Client: The target is a UspA domain-containing protein from Selenomonadaceae.

Target sequence: MEQEPKYARILVPVDGSRESLCAVRLAGEMARVMHATVYFLYVSPFDKRTDEGEVAWLPESVVRPAAEEAHEIFSASAALLPDVVMSERVHRTGVPADQILCFIDEEHIDLVVIGGRKHSRMSGFLLGSVTQTVLEHAHSSVMVAGSAD

Starting binder: MSVRRIRINGRFRIFLSASGPNPVVMSLEELRQLMQAFRDYVEENGGRDDFAERQLRQLEEIIEELEARA

In silico complex, binder last:
Amino acid sequence: MEQEPKYARILVPVDGSRESLCAVRLAGEMARVMHATVYFLYVSPFDKRTDEGEVAWLPESVVRPAAEEAHEIFSASAALLPDVVMSERVHRTGVPADQILCFIDEEHIDLVVIGGRKHSRMSGFLLGSVTQTVLEHAHSSVMVAGSAD
Amino acid sequence: MSVRRIRINGRFRIFLSASGPNPVVMSLEELRQLMQAFRDYVEENGGRDDFAERQLRQLEEIIEELEARA
């Protein structure tokens, strides 16, 4: 039976933040070396629900079309990849941590590269809640991207 | 390079320094598979990739240390 390459499918959750773009850069270098495909995942908020099942009322003027935001984030992310690295763009709706974990299992992601909270001056806090949840529950390998202090 | 071993659900939290502090959470088997991918790449490219060579060297050191303590 042939051995399949372990690291063929790399997930990068993206939200346009500096931390997520750092994750894209690192994932691009990993993918270049491993001949992997990068999967960009953007998770838009679950239909105006912001606090885990509670509906947050927002003025229509501050709500942004999720598809337009996803397109801008994907374009900025793809621009950071080495030319030889293939990528796929995936848009999901829901709770970010849940959607990331589901995607990992559904698409057989081998490695997730996720942005850490920047090195705040609060010692020991490198991770936001989404990143921490992924680190604790992901079945794939996990790598956290972030700049040095 | 600094290696810290904290077992989290059968995986180690380690610190790779090649591109700055990049914490990883991986099992020993996942680390071996990652190292093999970098070995294959470096062999194919004649060792002309600084990123890949540094990562391979660090992975080899970490894995050797972890295996010695197993």

Consultant: The structures and binding effects discussed here are all predicted, not measured.

Client: The first round mutates the binder's first helix with Leu34Met and Ala37Gln. Leu34 touches target Tyr7, Met30 and Met34, and Ala37 touches target Met34.

Consultant: The pair ranks better and becomes the working design. Binder Met34 lies against target Tyr7, Met30 and Leu111, while Gln37 meets target Tyr7 and hydrogen-bonds to its backbone. Methionine's flexibility and glutamine's polar reach may both help, but their effects can't be separated.

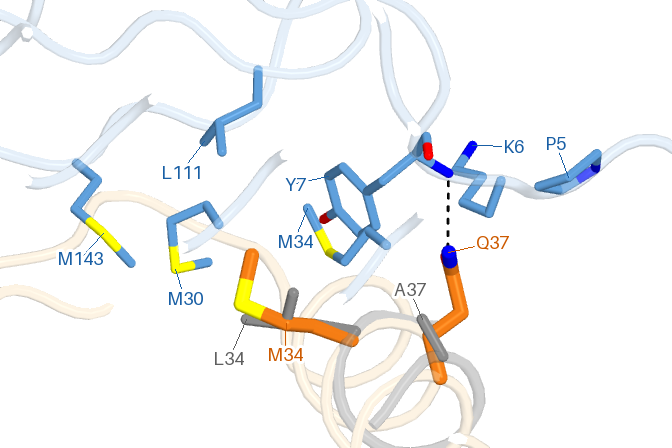
Leu34Met and Ala37Gln, with old side chains gray, new ones orange, and target residues, including Tyr7, Met30, Met34 and Leu111, blue. In every panel, a dashed line is a polar contact in that particular model; the text counts only contacts that most of the models share.

Client: What about Arg13His and Met26Pro? Arg13, on the second strand, hydrogen-bonds to the backbone of target Ala138 and Ser140. Met26, on the third, rests on target Ser141.

Consultant: That is a large predicted loss, with no reliable placement of the binder. Histidine may fall short of arginine's partners, and proline may distort the strand.

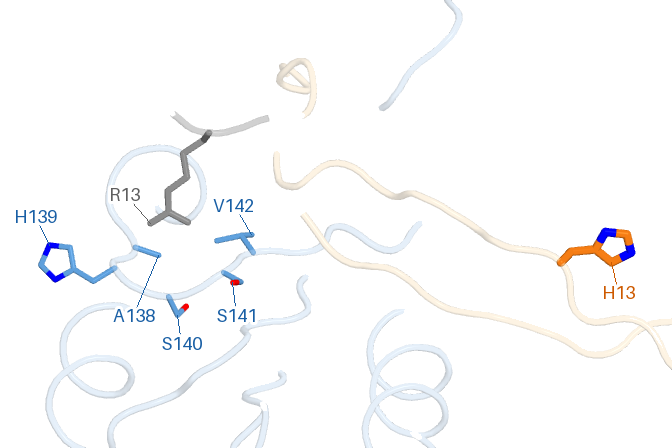
Arg13His laid onto the earlier pose, near target Ala138 and Ser140.

Client: And the loop mutations Ile8Glu and Arg11Gly? Ile8 touches target Glu136, and Arg11 hydrogen-bonds to the backbone of target His139.

Consultant: They rank far worse, and the binding mode becomes uncertain. Glutamate could repel target Glu136, while glycine has no side chain to make arginine's bond.

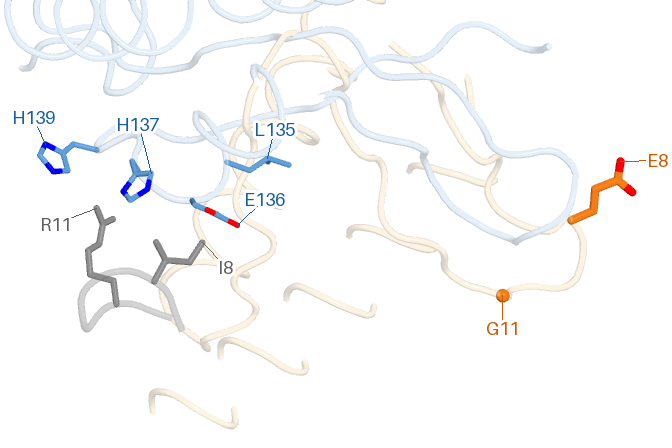
Arg11Gly and Ile8Glu laid onto the earlier pose, near target Glu136 and His139.

Client: Ala18Val and Asp49His also sit in loops. Ala18 has no consistent target contact, while Asp49 forms a salt bridge with target Arg32.

Consultant: The modelled interaction gets much weaker, and no dependable complex emerges. Removing the charge opposite target Arg32 is a plausible cause, though valine could contribute.

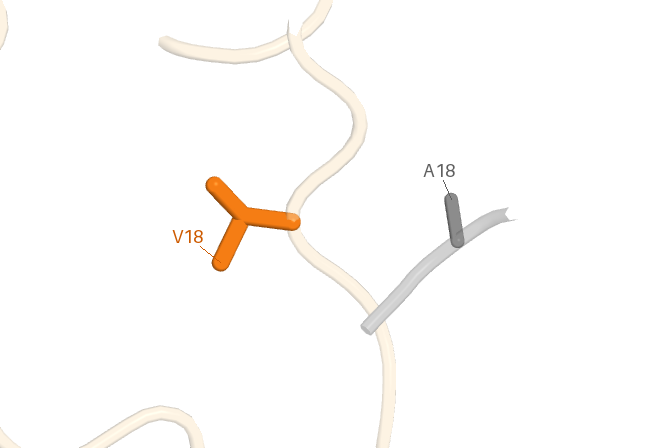
Ala18Val laid onto the earlier pose, with no target residue close enough to draw.

Client: How do Met26Gln and Tyr41Asn fare? Met26 touches target Ser141. Tyr41, in the first helix, hydrogen-bonds to target Arg32 and leans on target Val33.

Consultant: They are computed to be strongly unfavorable, leaving the binder's position unresolved. Asparagine is probably too short to do tyrosine's two jobs, but neither mutation is isolated.

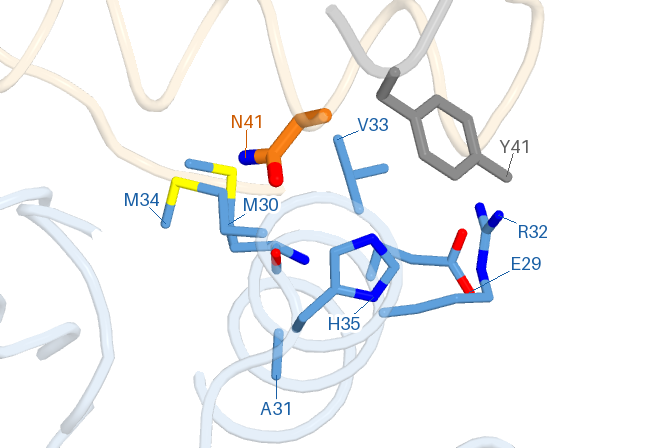
Tyr41Asn laid onto the earlier pose, near target Arg32 and Val33.

Client: What does Pro23Leu do? Pro23, on the third strand, touches target Phe125 and Val144 and pairs with the latter backbone to backbone.

Consultant: It ranks about the same, so proline stays. Leucine preserves those contacts. Elsewhere, hydrogen bonds to target Lys118, Ser141 and Gly146 appear, while binder Asn22's bond to target Val144 and some packing disappear, perhaps an even trade.

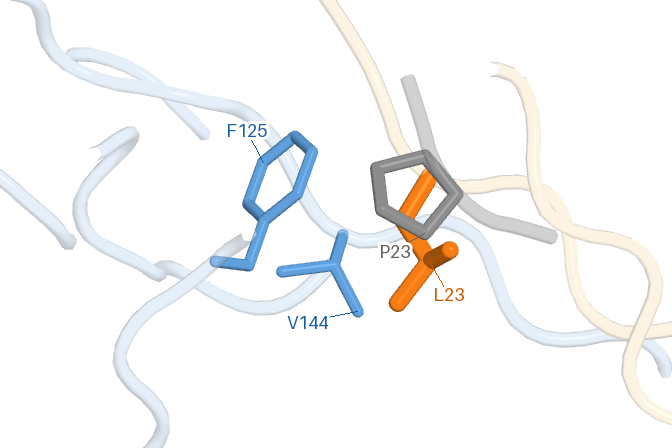
Pro23Leu beside target Phe125 and Val144.

Client: And Gln55Phe, in the second helix? Gln55 only grazes target Met143.

Consultant: This is a predicted gain, and it joins the working design. Phe55 settles against target Met30 and Met143, whose nonpolar side chains likely suit an aromatic ring better than an amide. Binder Glu30 and Gln37 also gain hydrogen bonds, to target Ser141 and the target Met34 backbone respectively, although binder Met34 leaves target Leu111.

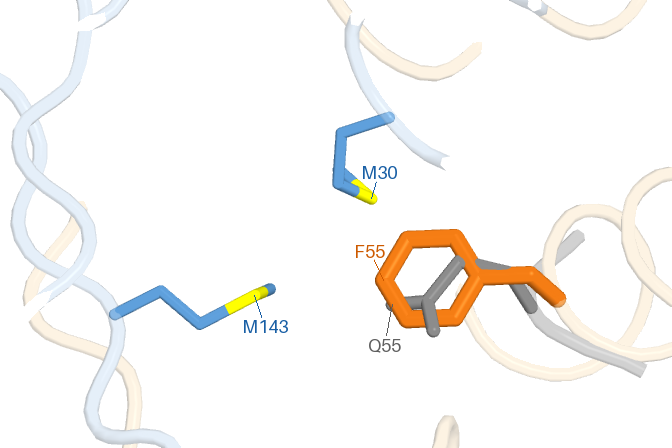
Gln55Phe beside target Met30 and Met143.

Client: The next round is Tyr41Phe, at the tyrosine that bonds to target Arg32 and touches target Val33.

Consultant: It ranks worse. The ring still meets target Val33, but the hydrogen bond goes, as does binder Gln33's contact with target Tyr7. That suggests the hydroxyl matters.

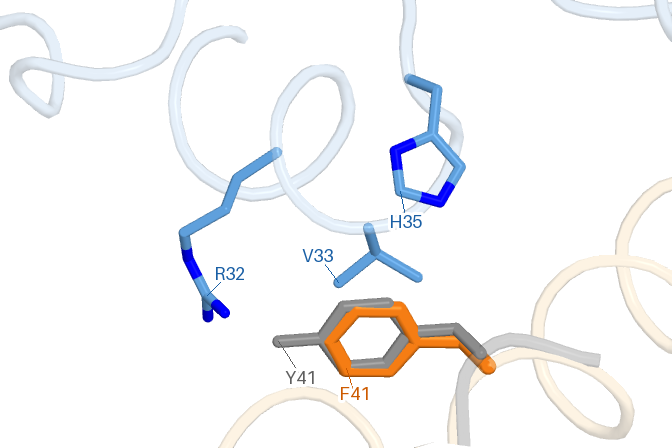
Tyr41Phe beside target Arg32, Val33 and His35.

Client: What about Phe12His, on the second strand? Phe12 makes no regular contact with the target.

Consultant: The modelled interaction gets weaker. His12 makes none either, and binder Gln33 loses target Tyr7. The contacts explain little here; phenylalanine may support the binder's own fold.

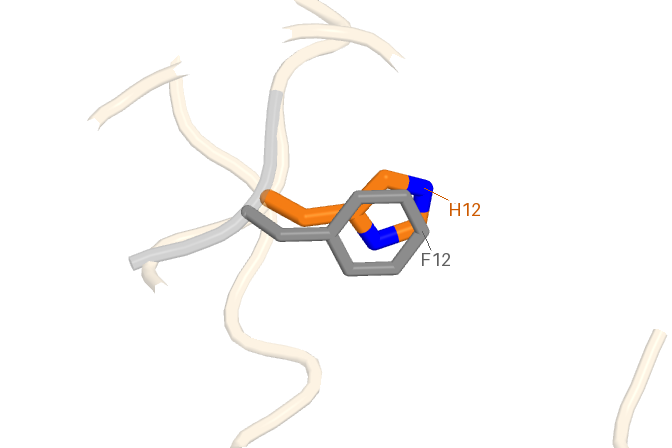
Phe12His, with no target residue close enough to draw.

Client: Suppose Phe12His comes with Val24Phe? Val24, on the third strand, sits against target Met143.

Consultant: That is also a predicted loss. Phe24 only brushes target Val142, while binder Met34 regains target Leu111. Since Phe12His ranks worse alone, Val24Phe can't be assigned the blame.

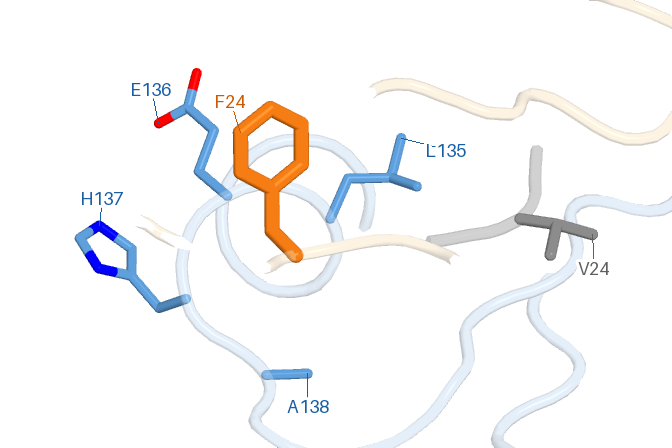
Val24Phe near target Leu135 and Glu136, with the old binder laid onto the new pose.

Client: How about Tyr41Thr, again at the position facing target Arg32 and Val33?

Consultant: It ranks far worse. Thr41 touches target Val33, Met34 and His35 but makes no bond to target Arg32. Other contacts go too, including binder Arg11's bond to target His139. Threonine's hydroxyl apparently lacks the reach, and the milder loss with phenylalanine suggests the ring also counts.

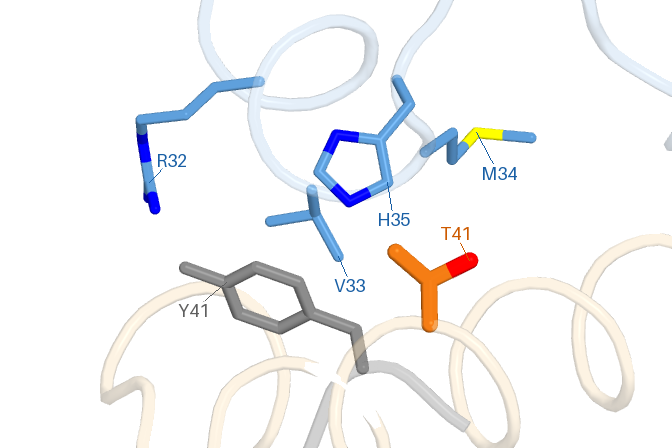
Tyr41Thr among target Arg32, Val33, Met34 and His35.

Client: And Met26Pro with Gln36Arg? Met26 contacts target Ser141, while Gln36, in the first helix, has no lasting target partner.

Consultant: The predicted loss is large, and there is no trustworthy pose to inspect. Proline, which lacks a backbone NH and fits strands poorly, is the likelier cause, though it isn't tested alone.

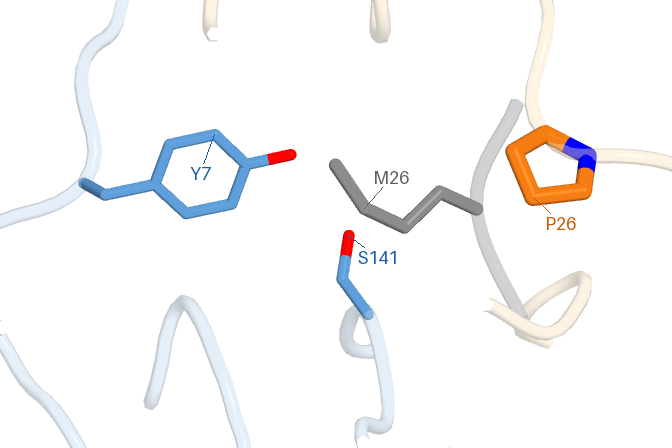
Met26Pro near target Tyr7 and Ser141.

Client: What does Pro23Leu do now that Phe55 is present? Pro23 still meets target Phe125 and Val144.

Consultant: The ranking is essentially unchanged, and the working design keeps proline. Leucine holds the same contacts, and binder Pro21 adds a backbone bond to target Gly146. Either nonpolar side chain seems adequate here.

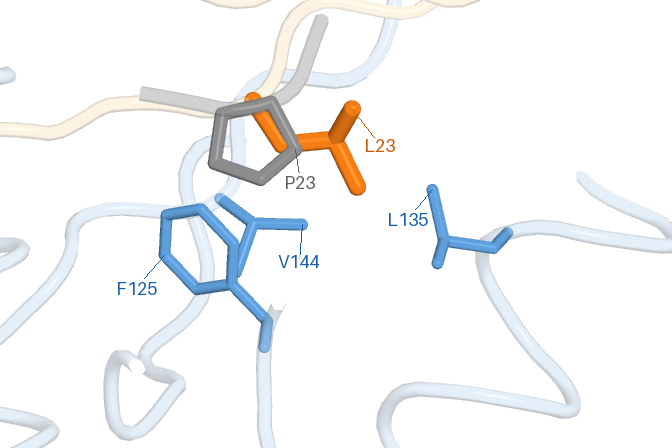
Pro23Leu near target Phe125, Leu135 and Val144.

Client: What of Ile6Leu and Ser27Gly? Both change loop residues that don't consistently touch the target.

Consultant: Together they are computed to be highly unfavorable. Neither new residue engages the target. Binder Val25 gains packing against target Val142, but binder Glu30 loses its bond to target Ser141, and binder Gln33 leaves target Tyr7. Those changes hardly explain so large a drop; altered loop shape or flexibility might.

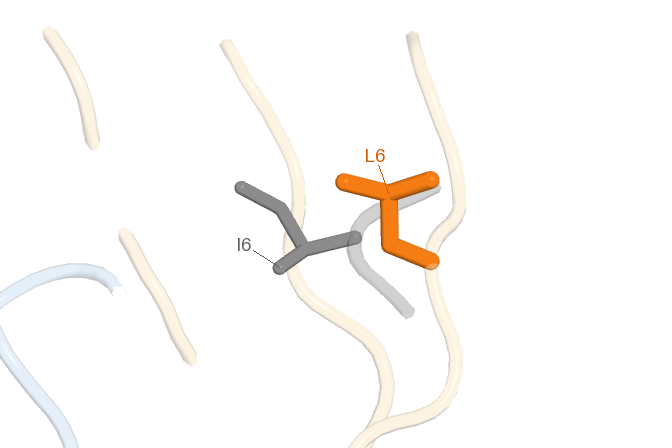
Ile6Leu, with no target residue close enough to draw.

Client: Another round pairs Val24Phe with Tyr41Phe. Val24 touches target Met143, and Tyr41 touches target Arg32 and Val33.

Consultant: The combination ranks worse. Phe24 keeps target Met143 and Phe41 keeps target Val33, but the tyrosine's hydrogen bond is gone, along with binder Arg11's bond to target His139. The missing hydroxyl could be explanation enough.

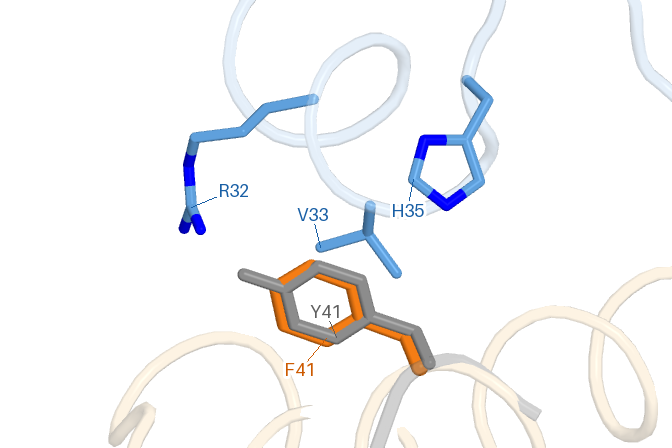
Tyr41Phe near target Arg32, Val33 and His35.

Client: And Val24Phe with Met26Pro, where the third strand meets target Met143 and Ser141?

Consultant: The modelled interaction gets far weaker, and the binder shifts. Phe24 moves to target Glu136, Pro26 scarcely reaches target Ser141, and binder Pro23 loses its backbone bond to target Val144. Some new packing forms, but binder Asp49 ends up near the like-charged target Glu29. Every variant containing Met26Pro ranks far worse, which points to disrupted strand pairing.

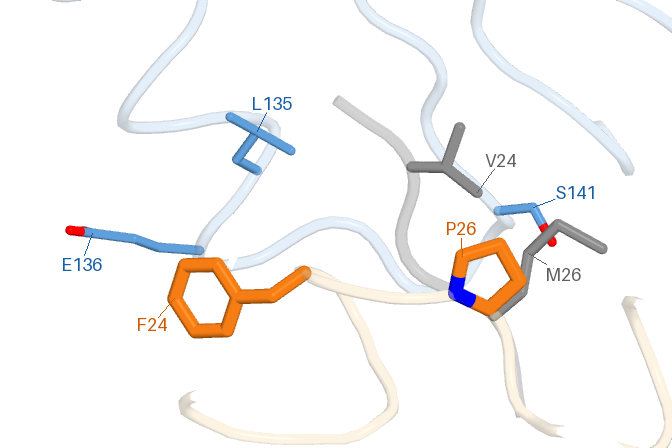
Val24Phe and Met26Pro near target Leu135, Glu136 and Ser141, with the old binder laid onto the new pose.

Client: Which design comes out best overall?

Consultant: The one carrying Leu34Met, Ala37Gln and Gln55Phe. It ranks far better than the start, and its interface is predicted with confidence.

Final binder: MSVRRIRINGRFRIFLSASGPNPVVMSLEELRQMMQQFRDYVEENGGRDDFAERFLRQLEEIIEELEARA

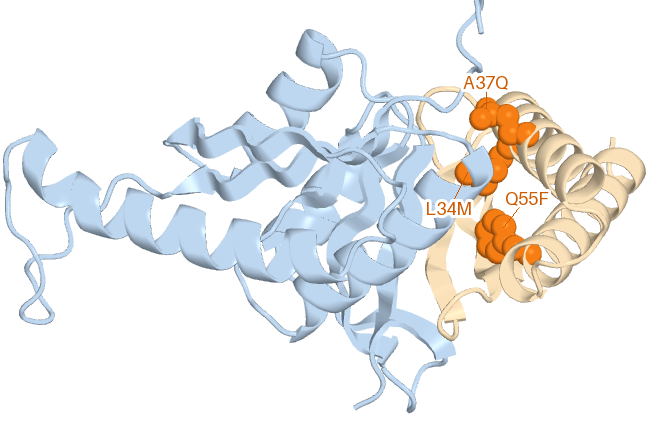
The whole final complex, with the target pale blue, the binder pale orange and the side chains that differ from the start as orange spheres.

Client: So what does this target want from a binder?

Consultant: The predictions favor a strand that pairs with the target's backbone, through binder Pro23 and Val25 opposite target Val144 and Val142. Position 23 accepts proline or leucine. Beside that strand, they favor nonpolar side chains: binder Met34, Phe38, Phe51 and Phe55 cover the patch formed by target Met30, Val33, Met34 and Met143. Phe55 has the clearest support, as a predicted gain on its own.

Around the patch, they favor polar groups that can reach their partners. Binder Gln37 bonds to the backbone of target Tyr7 and Met34, and binder Arg11 to that of target Ala138 and His139. Target Arg32 is met by the binder's acidic Asp49 and by Tyr41, which appears to need both ring and hydroxyl.

They disfavor phenylalanine or threonine at binder position 41 and histidine at 12. Paired mutations also argue, less directly, against proline at 26 and against removing Arg11, Arg13 or Asp49. Even binder positions with no steady target contact deserve care, since changing 6 and 27 together brings a large predicted loss.